Student: What is the target, and where is its site?

Tutor: It is a phage head closure protein from Clostridium. The modelled site covers several strands, neighbouring loops and a little helix. All structures and binding outcomes here are predictions, with no experimental measurements behind them.

Student: The target sequence is: MTNRFKIKSSDLKQIISIERLSSNRNDDGILVERYNEILNVRARVVNIDGNESNNNQVIQNKVKIEFYIRFNPLVEIKDSDRINFKNNYFNITYIDNLDNRNRWLKIKGVKIE

The starting antibody Fv is: VH: EVKLVESEGGLVQPGSSMKFSCTASGFDFDEYWMAWVRQVPGKGLEWVANINEDGSITDYLDSLKSRFIISRDNAKNILYLQMSSLKSEDTATYYCARETDIFGFDYWGQGTTLTVSS VL: DIVMTQSQKFMSTSVGDRVSVTCKASQNIRSSLAWYQQKPGQSPKALIYSASYRFSGVPDRFTGSGSGTDFTLTINNVQSEDLAYFCQQGREETFTFGGGTKLEIK

Predicted complex (target, then binder):
């Protein structure tokens, strides 16, 4: 339908956390991995159904969400990061710097069940 | 160049009302949350209120919620703080500040002083 | 309400020193902490956001660290104009500031 996507600051109504996996050794010398928050930010959250093209057959019932945030030139968000939104966690599958203008990032996430 | 200029301060009696304005320039004013933060002489900083881009969302320090009103005029690039039923503890320097999406204040005005004294 | 505590109101130091300013949150705020500098007669200036990221134009002699409840601003090569530092939390749509730490330059 629409081929152009426009984001306004007033669309950023929700709050999400970007989390990054880090590794540290505990007191026993065992390598422990945990996610730590690297950014807490306002976002637009758009639900995307996982049943896109096969109405006769449900291929995958995964929850997919698009997150839109302002571009931050000081923090690079990586595909290996995850999103925490309202205590639900999402794997990042895709990060798009819309029109390569360094203004908005579109981040696709798939809910971790 | 981002610039925030608060209106002139004043000396008022307890129970009075006063309104501060803040004129913004050098950025797209209607794309940012704005805030008021005050500093009591010899004490730290205290957040007063903030307002989103179109003015549809406002939040206040709970103790000030009944007496202070934040508003904005995006056509004029002006942020306002209406203060009523003023008390001596409202004596402070009031700063206009631009709020970031990462919940901080990246640009501040030079401040304007309110003195509430009988 | 999240209370931010800067236990040292004053710290004596000399130009060129390395100084650590601490800030403690009354509850877990993860990374949602900012640091500000205030010089005499001036408004606050933003230094650090998200506990460890410098705002644009902030010298690398300022570094932020910590997460959860315990945070540190480290100032390398203290300068004569370095005066007061405030921490601030922005978790859960409220904002509270620490009481501030003032450097006394010998």
């Amino acid at each position: 339908m629409t081929n152009r996507f426009k984001i306004k600051s007033s669309d950023l109504k929700q709050i999400i956390s970007i989390e990054r996996l880090s590794s540290n050794r505990n007191d026993d010398g065992i390598l422990v991995e945990r996610y730590n928050e690297i950014l807490n930010v306002r976002a637009r959250v758009v639900n995307i159904d996982g049943n896109e093209s096969n109405n006769n057959q449900v291929i995958q019932n995964k929850v997919k969400i698009e997150f839109y945030i302002r571009f931050n030139p000081l923090v690079e968000i990586k595909d290996s990061d995850r999103i925490n939104f309202k205590n639900n966690y999402f794997n990042i599958t895709y990060i798009d710097n819309l029109d390569n203008r360094n203004r908005w990032l579109k981040i696709k996430g798939v809910k971790i069940e | 160049e981002v610039k925030l200029v608060e209106s002139e301060g004043g000396l008022v009696q307890p129970g009075s009302s006063m309104k501060f304005s803040c004129t913004a320039s050098g950025f797209d004013f209607d794309e940012y949350w704005m805030a008021w933060v005050r500093q009591v002489p010899g004490k730290g900083l205290e957040w007063v209120a903030n307002i989103n881009e179109d003015g549809s969302i406002t939040d206040y320090l709970d103790s000030l919620k009944s007496r202070f009103i934040i508003s904005r005029d995006n056509a004029k690039n002006i942020l306002y703080l209406q203060m009523s039923s003023l008390k001596s503890e409202d004596t402070a320097t009031y700063y206009c500040a631009r709020e970031t999406d990462i919940f901080g204040f990246d640009y501040w005005g030079q401040g304007t002083t309110l003195t509430v004294s009988s | 309400d999240i209370v931010m505590t800067q236990s040292q109101k004053f710290m004596s130091t000399s130009v060129g020193d390395r100084v650590s300013v601490t800030c403690k949150a009354s509850q877990n705020i993860r990374s949602s902490l900012a640091w500000y500098q205030q010089k005499p007669g001036q408004s606050p200036k933003a230094l650090i956001y998200s506990a460890s990221y410098r705002f644009s134009g902030v010298p690398d002699r300022f570094t932020g660290s910590g997460s959860g409840t315990d945070f540190t601003l480290t100032i390398n090569n203290v300068q004569s104009e370095d005066l007061a530092y405030f921490c601030q939390q922005g978790r859960e749509e409220t904002f509270t500031f620490g009481g501030g730490t003032k450097l006394e330059i010998k």

I number each chain sequentially and call antibody residues heavy or light. My first statement: heavy Phe103Pro with light Arg30Gly would impair recognition. True?

Tutor: True, predicted recognition is badly impaired. Heavy Phe103 originally lies against target Ile15, Asn40, Val41 and Arg42, while light Arg30 forms salt bridges with target Glu19 and Glu37. The mutant has no reliable placement, and neither change can be blamed alone.

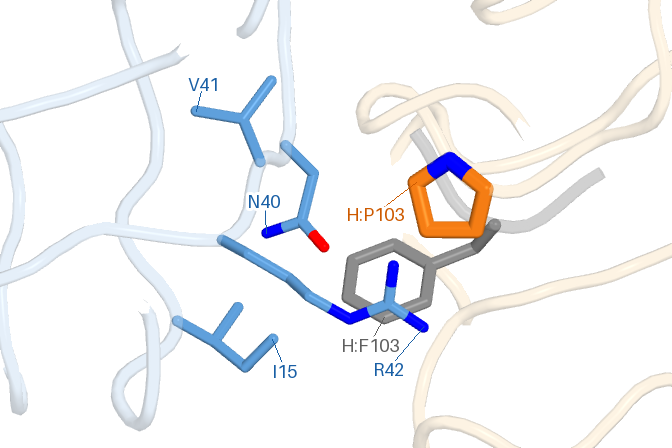
Heavy Phe103Pro near target Ile15, Asn40, Val41 and Arg42, with the old side chain gray, the new one orange and target residues blue. Each close-up shows one of several predicted models, with close polar atoms joined by dashes; a bond that most other predictions lack is treated as absent in the text.

Student: Is the binder improved by light Arg54Asn and Arg91Gln?

Tutor: It appears not; predicted binding worsens greatly, and the pose becomes uncertain. Light Arg54 only grazes target Leu74, but light Arg91 pairs with target Glu37. Neutral glutamine cannot keep that salt bridge, which is probably the larger loss.

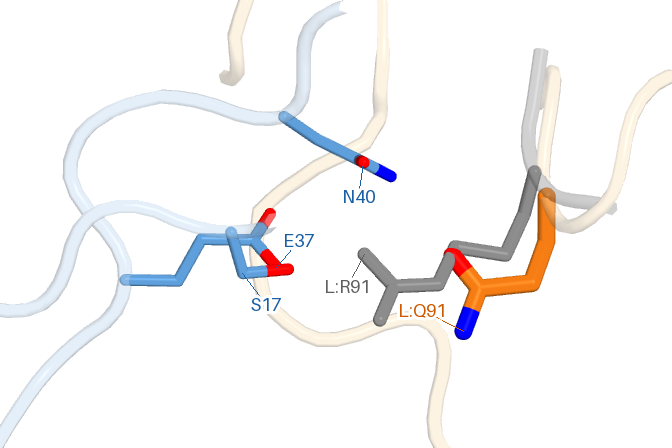
Light Arg91Gln near target Ser17, Glu37 and Asn40.

Student: In which direction do light Arg30Asn, Ser32His and Tyr49Arg push binding?

Tutor: Sharply downward in the prediction, with no dependable pose. The mutant removes light Arg30's charge, enlarges light Ser32 beside target Glu37 and Asn40, and replaces a tyrosine that hydrogen bonds to target Asn72 and covers Leu74 and Val75. Crowding, or charge near hydrophobic residues, could be responsible.

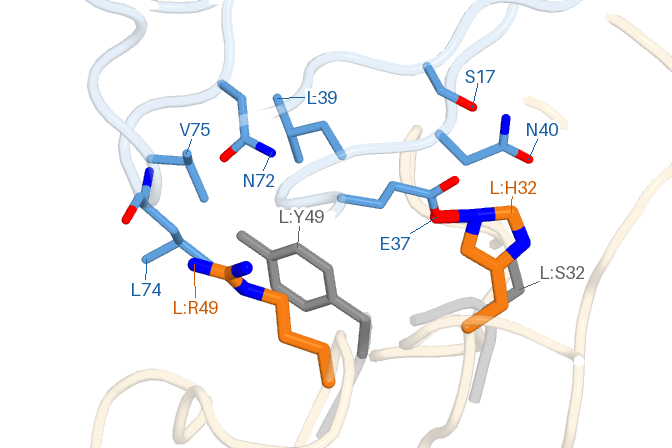
Light Tyr49Arg and Ser32His near target Glu37, Asn40, Asn72, Leu74 and Val75.

Student: Tell me if light Arg30Gly alone compromises binding.

Tutor: It doesn't; predicted binding is much stronger, so this becomes the parent sequence. Glycine gives up the salt bridges to target Glu19 and Glu37. Elsewhere, contacts with target Arg103 and Leu74 disappear, while light Ser31 settles against target Ile38 and heavy Glu53 gains contacts with target Ser9 and Ser10. Perhaps a smaller, flexible residue seats the loop better. This also points to heavy Phe103Pro as the first mutant's problem.

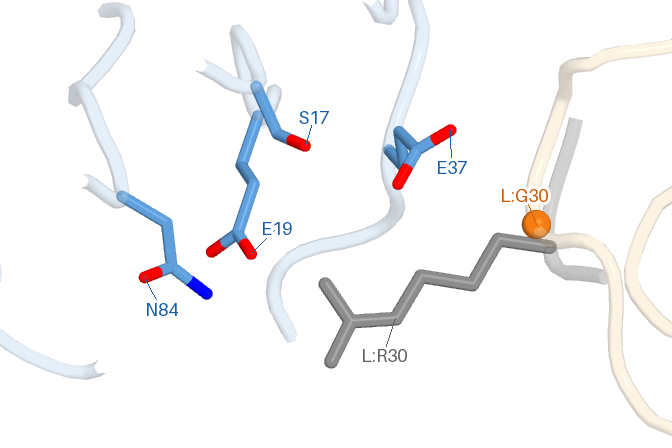
Light Arg30Gly near target Glu19 and Glu37.

Student: Heavy Tyr32Lys with light Ser50Thr would impair recognition. True?

Tutor: True, severely, by prediction. Heavy Tyr32 brushes target Arg70, whereas lysine makes no lasting contact, possibly through charge repulsion. Light Thr50 skims target Ile38 and Leu39 just as serine does. Despite some new contacts, the heavy backbone loses hydrogen bonds to target Ser9 and Arg42.

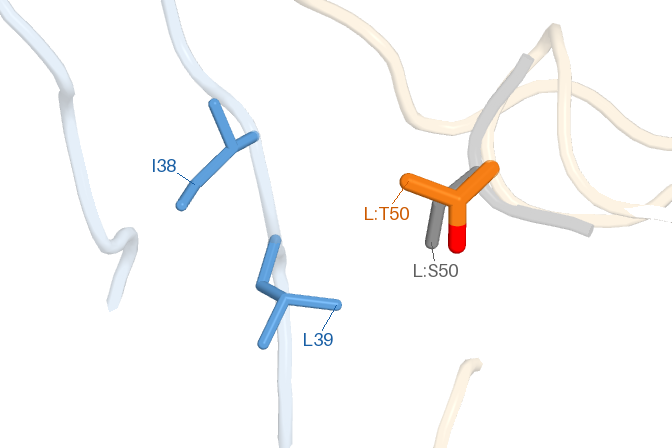
Light Ser50Thr near target Ile38 and Leu39.

Student: Is the binder improved by heavy Phe103Gly with light Glu93Leu and Phe95Tyr?

Tutor: It appears not; computed binding is far worse, without a trustworthy pose. In the parent sequence, light Glu93 rests on target Ile15 and light Phe95 has no stable contact. Glycine removes the ring spanning target Ile15 and Asn40 through Arg42, the likeliest cause.

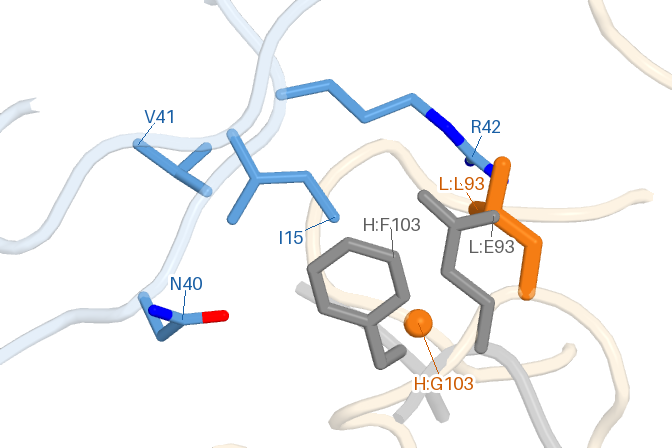
Heavy Phe103Gly and light Glu93Leu near target Ile15, Asn40, Val41 and Arg42.

Student: Which way do light Ser50Met and Glu93Phe push binding?

Tutor: Far downward in the model, which finds no convincing arrangement. Both add bulk, methionine beside target Ile38 and Leu39, and phenylalanine by target Ile15. Those neighbours are hydrophobic, but there may be too little room.

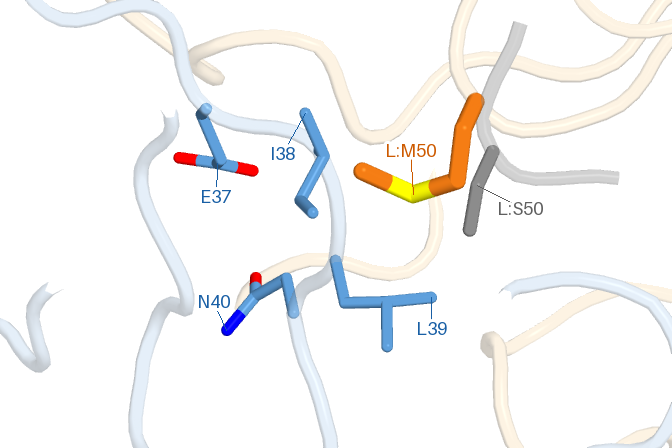
Light Ser50Met near target Glu37, Ile38, Leu39 and Asn40.

Student: Tell me if heavy Asp101Glu with light Ser31Asp compromises binding.

Tutor: Yes, predicted binding is heavily compromised, and the pose is unresolved. Heavy Asp101 pairs backbone to backbone with target Arg42 and forms a salt bridge with Arg70; a longer acid may spoil that fit. Light Ser31 hydrogen bonds to target Glu37, which aspartate would probably repel.

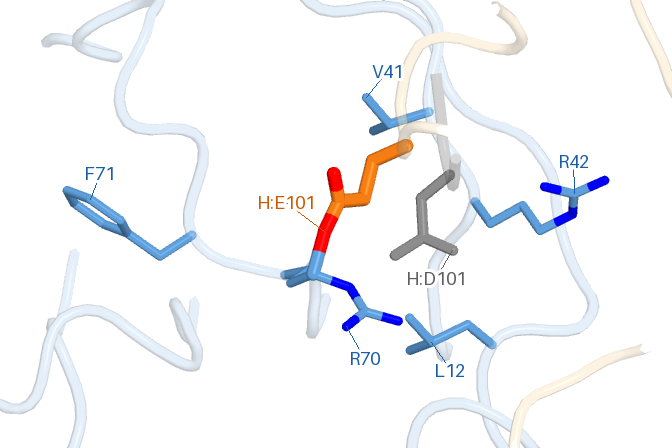
Heavy Asp101Glu near target Val41, Arg42 and Arg70.

Student: Heavy Glu53Gln with Ser56Asp would impair recognition. True?

Tutor: Not true; predicted recognition improves, and both changes join the parent sequence. Heavy Gln53 keeps the contacts with target Ser9 and Ser10 and adds a hydrogen bond to Ser9's backbone, plausibly because an amide can donate one. Heavy Asp56 forms a salt bridge with target Lys13, where serine has no regular partner. Either or both could account for the gain.

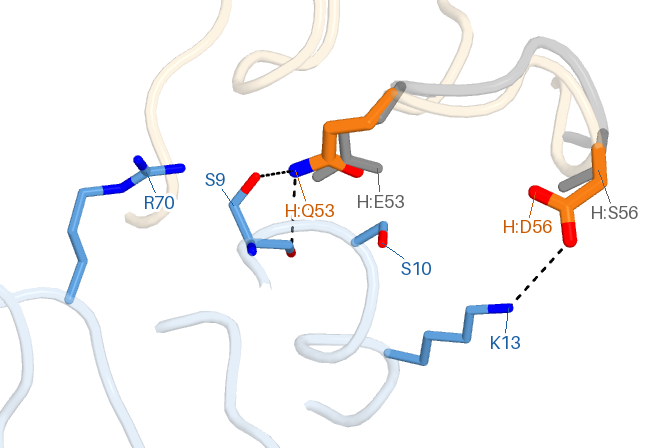
Heavy Glu53Gln and Ser56Asp near target Ser9, Ser10 and Lys13.

Student: Is the binder improved by heavy Ile102Tyr and Phe103Arg?

Tutor: It appears not; predicted binding hardly changes, so the parent sequence stays. Heavy Tyr102 retains the packing against target Leu39 and Val41 and adds a hydrogen bond to Asn72. Heavy Arg103 keeps only the packing with target Ile15 and brings positive charge near Arg42. A gain and a loss may cancel.

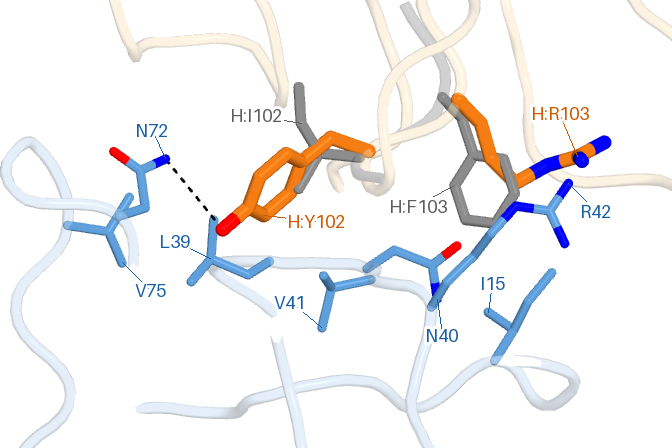
Heavy Ile102Tyr and Phe103Arg near target Ile15, Leu39, Val41, Arg42 and Asn72.

Student: In which direction do heavy Phe103Glu and light Glu93Val push binding?

Tutor: Steeply downward, as modelled. Light position 93 has no persistent contact before or after. Heavy Glu103 loses the ring's packing and merely grazes target Leu39. The antibody shifts, and although heavy Asp101 gains a salt bridge to target Arg42, their backbone pairing breaks. Glutamate seems too polar for this patch.

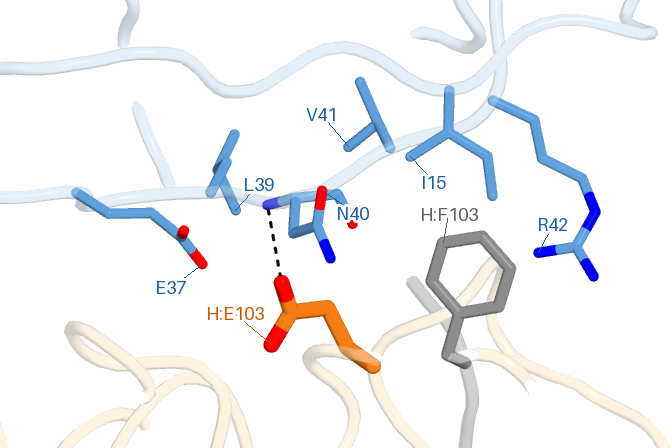
Heavy Phe103Glu near target Ile15, Leu39, Val41 and Arg42.

Student: Tell me if heavy Ile102Tyr with light Ser31Thr and Tyr49Ser compromises binding.

Tutor: It doesn't; predicted binding strengthens, and all three enter the parent sequence. Heavy Tyr102 still covers target Leu39 and Val41, and light Thr31 preserves serine's contacts with target Glu37 and Ile38. Light Ser49 lets go of target Asn72, Leu74 and Val75, while light Tyr53 gains packing with target Leu39, and light Arg91 with target Asn40. A snugger fit along that strand may explain it, though no single change earns the credit.

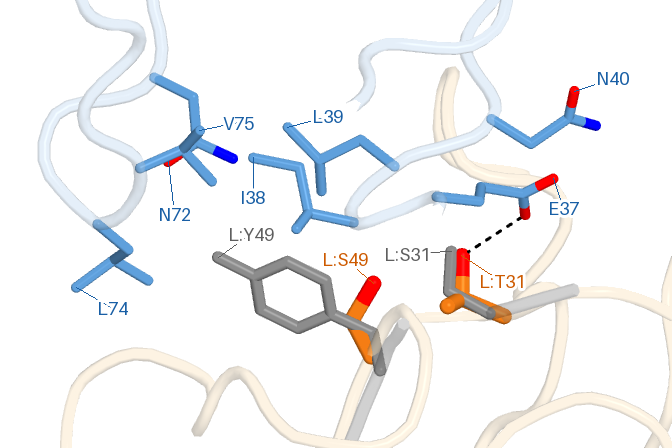
Light Ser31Thr and Tyr49Ser near target Glu37, Ile38, Asn72, Leu74 and Val75.

Student: Heavy Asn52Ile with light Tyr53Arg and Arg91Asp would impair recognition. True?

Tutor: True, expected recognition drops drastically, with no credible pose. Heavy Asn52 has no consistent contact to lose. However, light Asp91 puts an acid where arginine pairs with target Glu37, and light Arg53 replaces a ring lying on target Leu39 and Val75. Both look unfavorable.

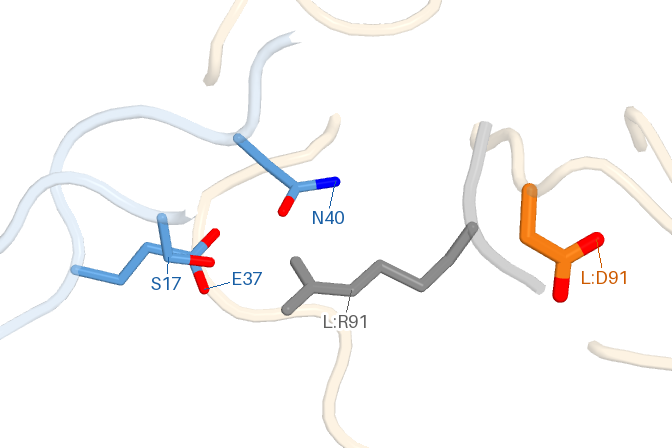
Light Arg91Asp, overlaid on the parent sequence's pose, near target Ser17, Glu37 and Asn40.

Student: Is the binder improved by light Tyr53Phe?

Tutor: It appears not; computed binding is about the same, and tyrosine stays. Phenylalanine covers target Leu39 and Val75 too, although light Arg91 loses its packing with target Asn40. The ring apparently does the job without its hydroxyl.

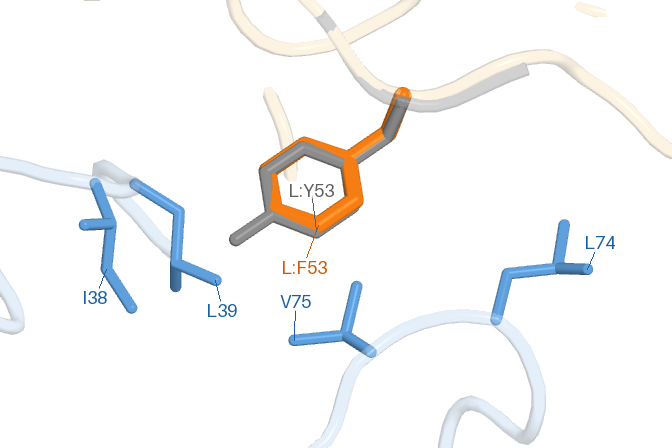
Light Tyr53Phe near target Leu39 and Val75.

Student: Which way does heavy Asp56Lys with light Gly30Ile and Arg54Lys push binding?

Tutor: Strongly downward, by prediction. Heavy Lys56 forfeits the salt bridge to target Lys13. Light Ile30 presses on target Glu37, perhaps displacing light Thr31, which loses a backbone hydrogen bond there and its packing with target Glu37 and Ile38. Light Lys54, like arginine, only brushes target Leu74.

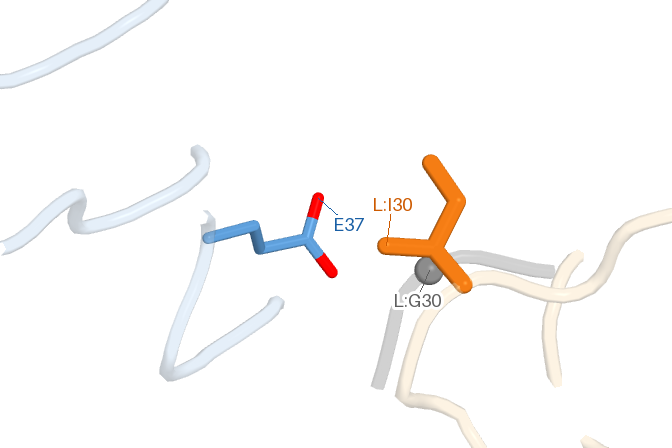
Light Gly30Ile near target Glu37.

Student: Tell me if light Gly30Ala with Arg91Phe compromises binding.

Tutor: Yes, modelled binding suffers greatly. Light Ala30 gains packing with target Glu37, but light Phe91 loses both the salt bridge to that residue and the contact with target Asn40. Light Ser32's hydrogen bond to target Asn40 goes too. The missing charge is a likely cause, though alanine may contribute.

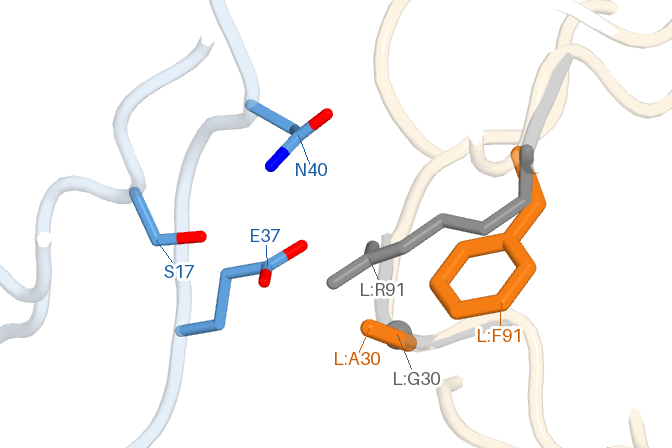
Light Arg91Phe and Gly30Ala near target Ser17, Glu37 and Asn40.

Student: Which design comes out best?

Tutor: The one carrying heavy Glu53Gln, Ser56Asp and Ile102Tyr with light Arg30Gly, Ser31Thr and Tyr49Ser, predicted to bind far better than the start. Its sequence is: VH: EVKLVESEGGLVQPGSSMKFSCTASGFDFDEYWMAWVRQVPGKGLEWVANINQDGDITDYLDSLKSRFIISRDNAKNILYLQMSSLKSEDTATYYCARETDYFGFDYWGQGTTLTVSS VL: DIVMTQSQKFMSTSVGDRVSVTCKASQNIGTSLAWYQQKPGQSPKALISSASYRFSGVPDRFTGSGSGTDFTLTINNVQSEDLAYFCQQGREETFTFGGGTKLEIK

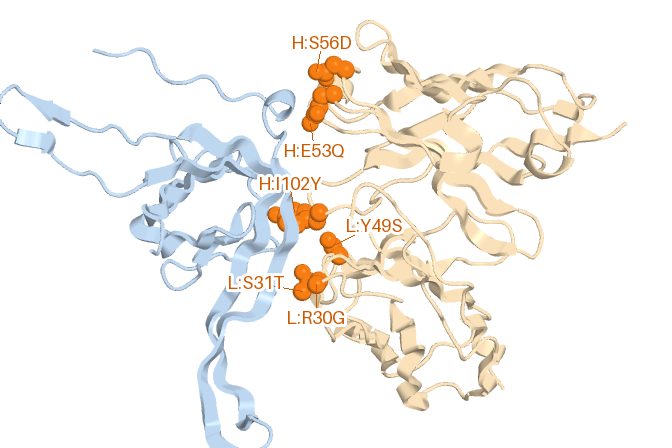
The whole final complex, with the target pale blue, the binder pale orange and side chains that differ from the start as orange spheres.

Student: So what does this target want from a binder?

Tutor: The predictions favor a close fit along the target strand from Glu37 to Arg42. Heavy Tyr102, heavy Phe103 and either Tyr or Phe at light 53 supply aromatic packing. Target Glu37 suits a small hydroxyl residue at light 31 and arginine at light 91, with glycine nearby at light 30. Heavy Asp56, Glu99 and Asp101 meet target Lys13, Arg42 and Arg70 respectively, while heavy Gln53 hydrogen bonds to target Ser9.

The predictions disfavor acids facing target Glu37, bulk at light 30, and proline, glycine or glutamate at heavy 103. Most of those warnings come from combined changes; glycine at light 30 is the only gain isolated by a single change.